# Side-chain swaps in a minibinder against WhiA

## The starting design

The starting design is a helical minibinder of 85 residues that rests its third helix against the DNA-binding protein WhiA from a Clostridiales bacterium. The target sequence may represent a single domain of that protein.

Target sequence: MAAMGIMEARLEKELNNKVNRRCNCDDANTSKVVEAAQEQLGVIRRLRELGMLDSLPDKLRQAALAREENPSASLSELAAMMEPPITKPAMNNRMKKLTELAKEAIQ

Starting binder: PIRELRELIEELMHEDDMRYVFRRLKQIIEDYGEEVPEEIRRKLRIVIAYVQEFLEDEDEEGEEEKIEKIREKMREFIEKLKELQ

Backbone model:
């Protein structure tokens, strides 16, 4: 969805302007979500560069494509996009498997 | 090692017990993963991911077709190994 105006300015730019903006405490959960999404996008990009993405089994490939198409979505939102929809822990498990595949392929 | 790897995968093509196939594939990549080109190691990991997805699938419908999909991926892997021999 495009309700991302606040975070869209670059997921990692919540520091807008510097932050120094006020204290950093109001961003802690948002920053962790942004960092997780960025890590997942990096994993997916690596799998694509290795030619592995199109060869993945369907459920993993769908999860990877959903993250790639929705870089700002939460895991809950991605889980709801699956067909059939899955739970957030199940989506997290799919993302962990993608990460392990990318790590093993680099090693 | 390519010929040995190919023969091991060919033996698994006849197995119907996908838990056994998964355990054997994990053992095979541990034993041979460092001895084969990185591309081959990656392709073997993809086969393992297909077997894992089958084992985690709670939907029992279409089991025969899902196993045939796994065998198709193993066959593709075997053909790749033959190209390298």
């Amino acid at each position: 969805m495009a309700a991302m105006g606040i975070m869209e300015a670059r997921l990692e730019k919540e520091l807008n302007n510097k932050v120094n903006r006020r204290c950093n405490c109001d961003d802690a959960n948002t920053s962790k979500v942004v960092e997780a999404a960025q890590e997942q996008l990096g994993v997916i990009r690596r799998l694509r560069e290795l030619g592995m993405l199109d060869s993945l089994p369907d459920k993993l490939r769908q999860a990877a494509l959903a993250r790639e198409e929705n870089p700002s979505a939460s895991l809950s939102e991605l889980a709801a996009m699956m067909e059939p929809p899955i739970t957030k822990p199940a989506m997290n498990n799919r993302m962990k498997k993608l990460t392990e595949l990318a790590k093993e392929a680099i090693q | 090692p390519i010929r040995e790897l190919r023969e091991l995968i060919e033996e698994l093509m006849h197995e119907d017990d996908m838990r056994y196939v998964f355990r054997r594939l994990k053992q095979i990549i541990e034993d041979y993963g460092e001895e084969v080109p990185e591309e081959i190691r990656r392709k073997l990991r993809i086969v393992i991911a297909y077997v894992q997805e089958f084992l985690e699938d709670e939907d029992e419908e279409g089991e025969e077709e899902k196993i045939e999909k796994i065998r198709e991926k193993m066959r593709e892997f075997i053909e790749k190994l033959k190209e390298l021999q």

All structures and outcomes described here are computational predictions, with no laboratory measurement behind them.

At one end of the interface, the binder's Arg42 lies against the target's Leu50, Met52 and Ala105, while binder Arg45 pairs with target Glu104. In the middle, the binder's Ile46, Ala49 and Tyr50 cover a stretch of the target running from Met52 to Pro57. At the other end, the binder's Gln52, Glu53, Glu56 and Asp57 face the region around the target's Lys59 and Lys97.

Each trial makes one swap in the binder and compares the result with the working design, the best obtained up to that point.

## Trial 1: D57E

Binder Asp57, in the loop after helix 3, forms a salt bridge with target Lys59. Lengthening it to glutamate is predicted to be neutral, and the working design stays as it is. Glu57 keeps the bridge, and binder Arg41 gains a hydrogen bond to the backbone of target Gln107. The flexible lysine can probably meet a carboxylate at either length.

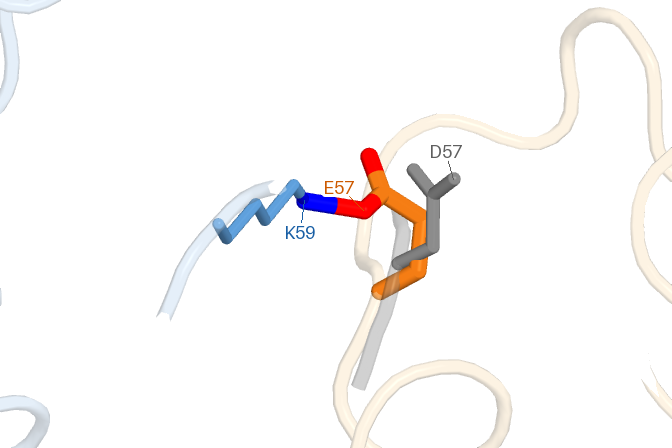
The D57E swap beside target Lys59, with the old side chain in gray, the new one in orange and the target in blue. Here and below, any dashes link polar atoms that lie close in one sampled model; only those that persist from model to model count as bonds in the text.

## Trial 2: E56Q

This swap removes the charge from binder Glu56, which pairs with target Lys97 from helix 3. Predicted binding is unchanged, so glutamate stays. Gln56 hydrogen-bonds to the same lysine. Meanwhile, binder Glu53 leaves target Asp58 and Lys59 to touch Leu60 and form its own salt bridge with Lys97. A polar contact at position 56 seems sufficient, perhaps because the neighboring acid can supply the charge.

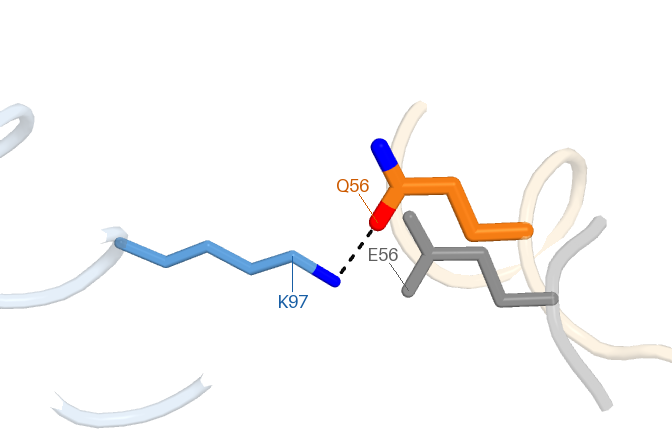
The E56Q swap with target Lys97.

## Trial 3: Q52A

Binder Gln52, also on helix 3, leans against target Lys97. With alanine in its place, the modelled interface deteriorates and the swap is dropped. Ala52 makes no lasting contact with the target, which suggests that a methyl group is too short to be useful here.

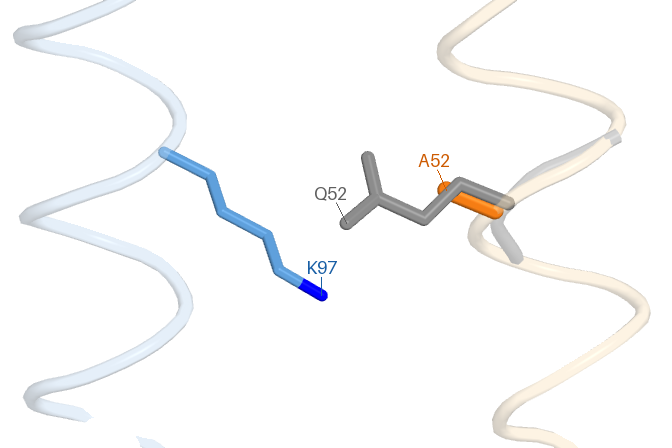
The Q52A swap with target Lys97.

## Trial 4: Y50V

Binder Tyr50 lies against the target's Leu56 and Pro57 and hydrogen-bonds to the backbone of Ser55 and Leu56. The valine variant is predicted to bind far worse and is discarded. The binder can no longer be placed on the target with confidence. Valine offers neither a flat ring to lay against the proline nor a polar group for the backbone, and either loss could be responsible.

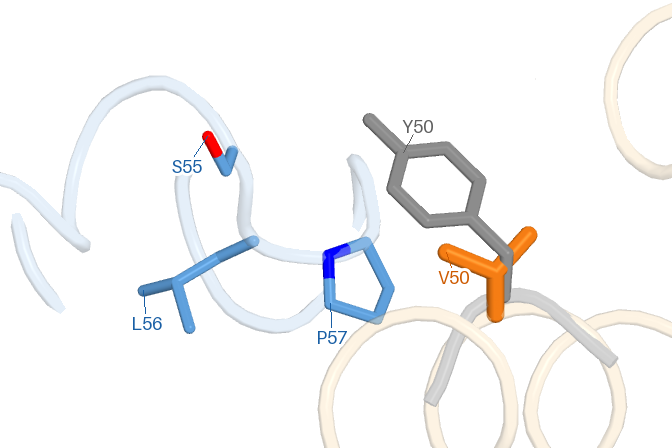
The Y50V swap with target Ser55, Leu56 and Pro57.

## Trial 5: K66A

Binder Lys66 sits on helix 4 and has no persistent contact with the target. The alanine variant outperforms the working design in silico and replaces it. Ala66 makes no steady contact either, so the interface does not explain the gain. Alanine's preference for helices might help the binder's own fold, but that is conjecture.

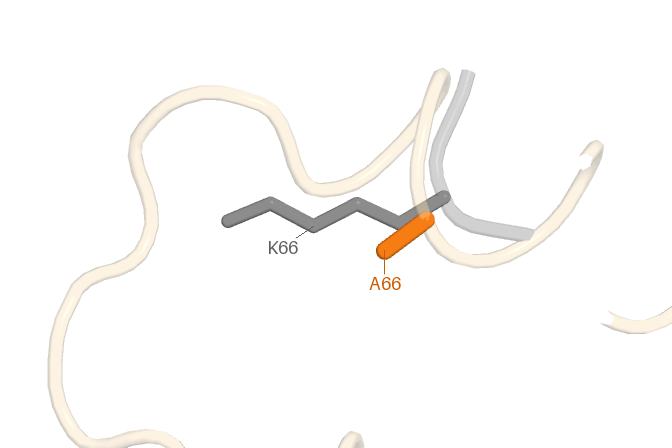
The K66A swap, with no target residue near enough to be drawn.

## Trial 6: R42Q

Binder Arg42 stretches from helix 3 across the target's Leu50, Met52 and Ala105. Substituting glutamine is predicted to be deleterious, and arginine is retained. Gln42 reaches only Met52. Arginine has a long hydrocarbon stem beneath its charged tip, and the shorter glutamine probably cannot cover as much of this nonpolar patch.

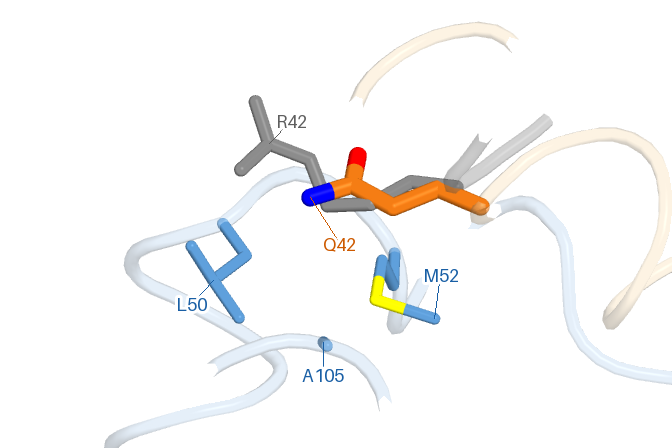
The R42Q swap with target Leu50, Met52 and Ala105.

## Trial 7: Y50H

Histidine now replaces binder Tyr50, whose contacts are with the target's Ser55, Leu56 and Pro57. Predicted binding is greatly improved, and this variant becomes the working design. His50 keeps the hydrogen bond to the Ser55 backbone and the contact with Pro57, but gives up Leu56. Binder Glu53 again moves from target Asp58 and Lys59 toward Leu60 and Lys97.

Taken with the valine result, this suggests that the site suits a ring able to hydrogen-bond, with the smaller ring fitting more comfortably. The Glu53 movement is unlikely to be the whole explanation, since it also accompanies the neutral E56Q swap.

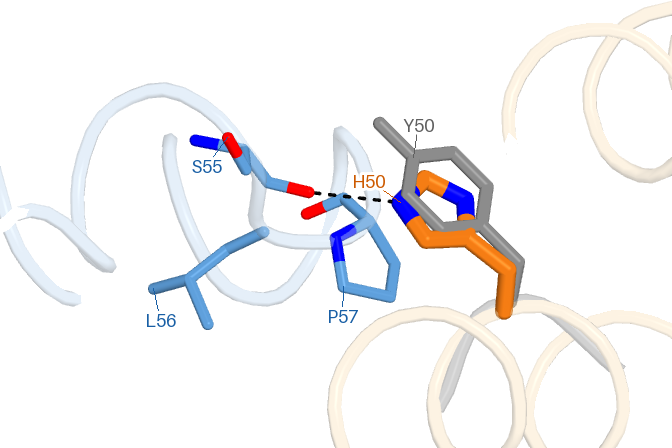
The Y50H swap with target Ser55, Leu56 and Pro57.

## Trial 8: A49G

Binder Ala49, in the middle of helix 3, sets its methyl group against target Pro57. The glycine variant underperforms severely in silico and is rejected. The prediction no longer settles on a reliable arrangement of the two proteins. Removing the methyl group probably leaves a gap at the center of the interface, and glycine's flexibility may also loosen the helix.

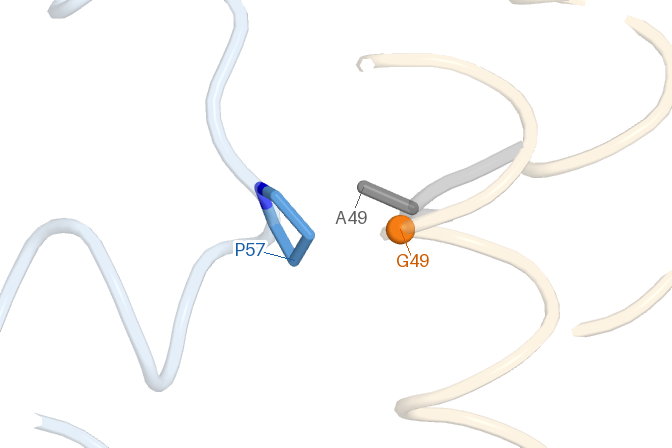
The A49G swap with target Pro57.

## Trial 9: E56L

Here leucine replaces binder Glu56, the salt-bridge partner of target Lys97. Predicted binding is reduced, and the swap is not carried forward. Leu56 finds no stable partner, and binder Glu53 also loses its bridge to Lys97. A new pairing between binder Lys69 and target Asp58 evidently does not compensate. Since glutamine is tolerated and leucine is not, the position appears to need a polar group that can engage the lysine.

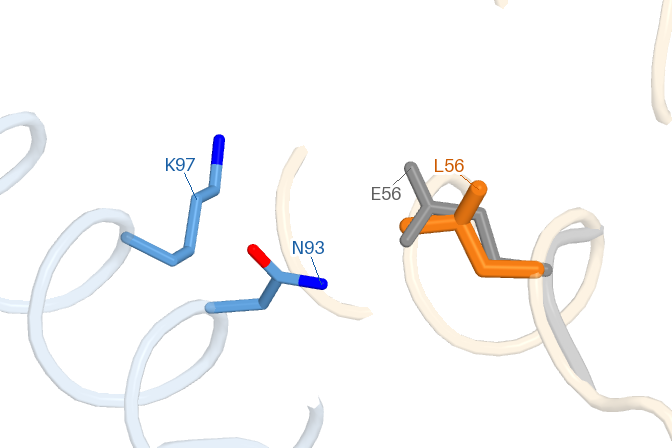
The E56L swap with target Asn93 and Lys97.

## Trial 10: R45V

Binder Arg45, on helix 3, lies along target Glu104 and forms a salt bridge with it. Exchanging it for valine is predicted to be beneficial, and the swap joins K66A and Y50H in the working design.

Val45 still touches Glu104 and now also meets the target's Met52 and Leu101. Binder Arg41 moves its hydrogen bond from the backbone of target Gln107 to that of Glu104 while resting against Gln107, and binder Arg42 loses touch with target Ala105. Covering the two hydrophobic side chains is probably worth more than the salt bridge, since charge pairs exposed to water often contribute little.

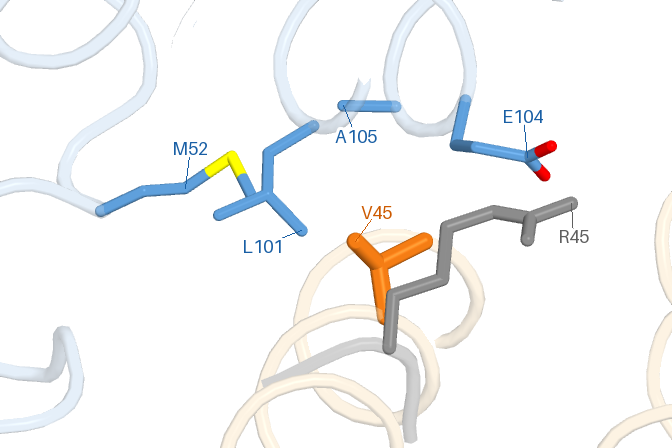
The R45V swap with target Met52, Leu101, Glu104 and Ala105.

## Trial 11: E34R

Binder Glu34, on helix 2, makes no regular contact with the target. Reversing its charge with arginine leaves the modelled interface about as good as before, so the swap is set aside. Arg34 only grazes target Gln107. The binder's Arg41 regains its bond to the Gln107 backbone, and Arg42 its contact with target Ala105. These peripheral contacts seem to come and go with little consequence.

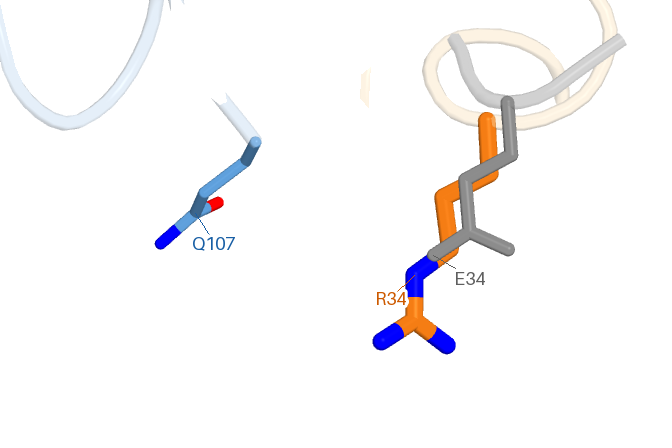
The E34R swap with target Gln107.

## Trial 12: Q52R

In the current working design, binder Gln52 no longer holds a steady contact with the target. An arginine here is predicted to be neutral and is not adopted. Arg52 forms a salt bridge with target Glu104, while binder Arg41 shifts its backbone hydrogen bond from Glu104 to target Ile106. Alongside the earlier alanine result, this suggests that a longer polar side chain suits position 52, although no particular contact seems essential.

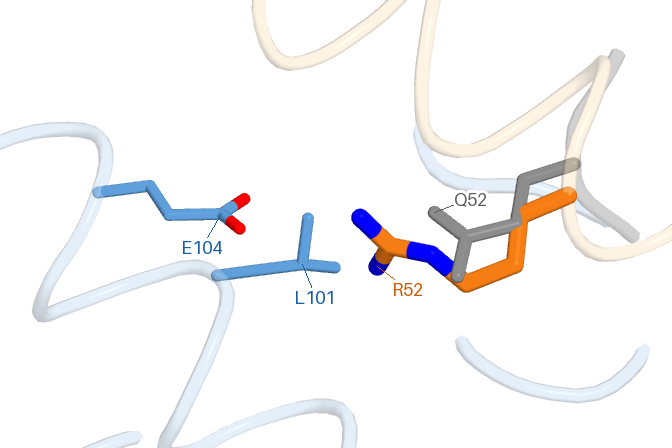
The Q52R swap with target Leu101 and Glu104.

## Trial 13: K26R

Binder Lys26 reaches from helix 2 just far enough to brush target Glu104. The arginine variant performs on a par with the working design in silico, and lysine stays. Arg26 does form a salt bridge with Glu104. As in the previous trial, pairing with this glutamate brings no clear gain, perhaps because water competes for both charges.

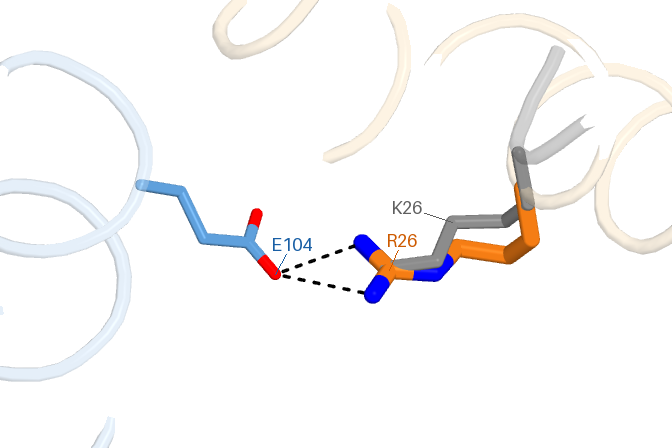
The K26R swap with target Glu104.

## Trial 14: I46M

Binder Ile46, on helix 3, now sits against the target's Met52, Ser55 and Leu56. With methionine there, the modelled interface deteriorates sharply, and isoleucine is kept. Met46 preserves those contacts and extends to target Leu101. However, binder Glu53 swings back to target Lys59, abandoning Leu60 and its bridge to Lys97. The contacts alone hardly account for so large a loss. The compact, branched isoleucine may fit this spot better than a longer, more flexible chain.

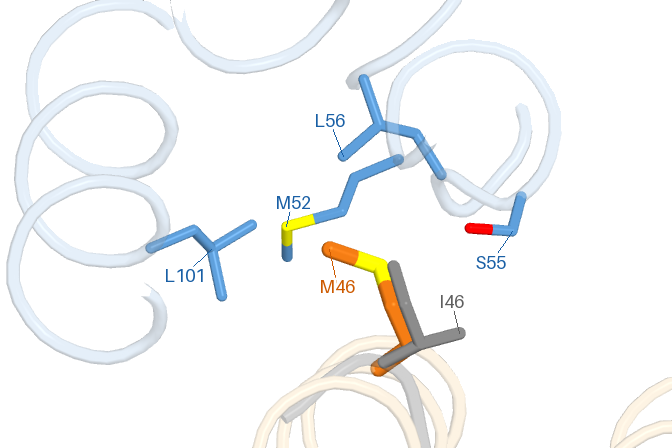
The I46M swap with target Met52, Ser55, Leu56 and Leu101.

## Trial 15: A49L

This swap enlarges binder Ala49, which by now touches both Pro57 and Leu101 of the target. The leucine variant is predicted to bind much worse and is discarded. Leu49 additionally reaches target Leu60 and Lys97, but the binder shifts on the target.

Binder Val45 loses target Met52, Ile46 trades target Leu56 for Leu101, and Arg41 loses its bond to target Glu104, while Arg42 gains contact with target Ala105. Leucine probably props the helix out of position. With glycine also strongly disfavored, the space appears to be about the size of a methyl group.

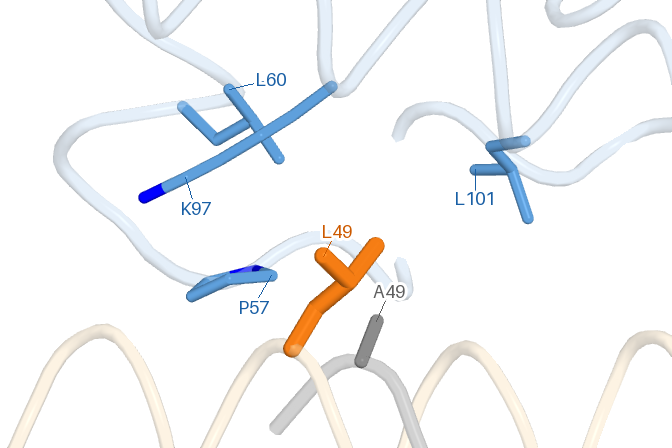
The A49L swap with target Pro57, Leu60, Lys97 and Leu101.

## Trial 16: K73Q

Binder Lys73, on helix 4, makes glancing contact with target Ser55. Changing it to glutamine leaves predicted binding essentially unchanged, and the working design stands. Gln73 touches the serine just as lightly, so the charge at this position probably matters little.

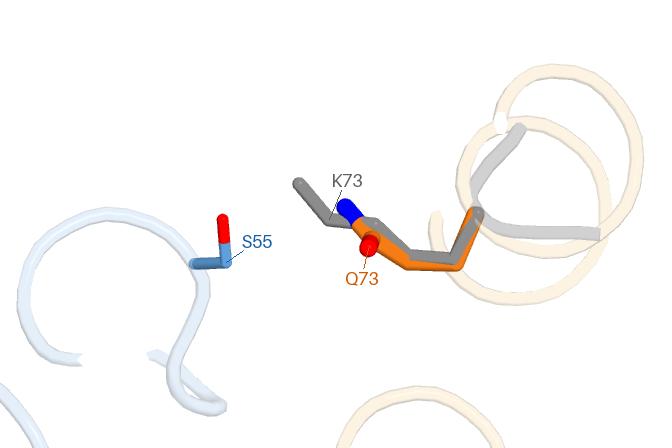
The K73Q swap with target Ser55.

## The resulting design

The best design overall carries R45V + Y50H + K66A. It is predicted to bind far better than the starting design, and its interface is modelled with confidence.

Final binder: PIRELRELIEELMHEDDMRYVFRRLKQIIEDYGEEVPEEIRRKLVIVIAHVQEFLEDEDEEGEEEAIEKIREKMREFIEKLKELQ

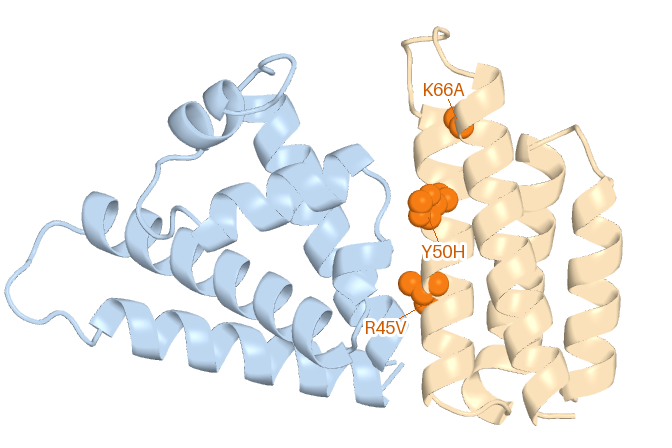
The final complex, with the target in pale blue, the binder in pale orange and the side chains that differ from the start as orange spheres.

## What this target wants from a binder

The predictions favor a helix that fits closely over the target's Met52, Ser55, Leu56, Pro57 and Leu101. Binder positions 45, 46, 49 and 50 carry this core. They do best with a compact hydrophobic valine at 45, a branched isoleucine at 46, an alanine at 49, and a hydrogen-bonding ring at 50, where histidine is preferred to tyrosine.

On one flank, the long Arg42 covers target Leu50 and Met52, with Arg41 bonding to the target backbone nearby. On the other, the binder's Glu53 and Glu56 engage target Lys97, and Asp57 pairs with target Lys59. Position 56 tolerates glutamine, position 57 takes either acid, and position 52 suits a longer polar side chain. Away from the interface, alanine is favored over lysine at 66 for reasons the contacts do not reveal.

The predictions argue against glycine or leucine at 49, methionine at 46, valine at 50, shortening 42 or 52, and leucine at 56. Extra salt bridges to target Glu104 bring no evident benefit, and in the core, touching more of the target does not make up for a side chain of the wrong shape.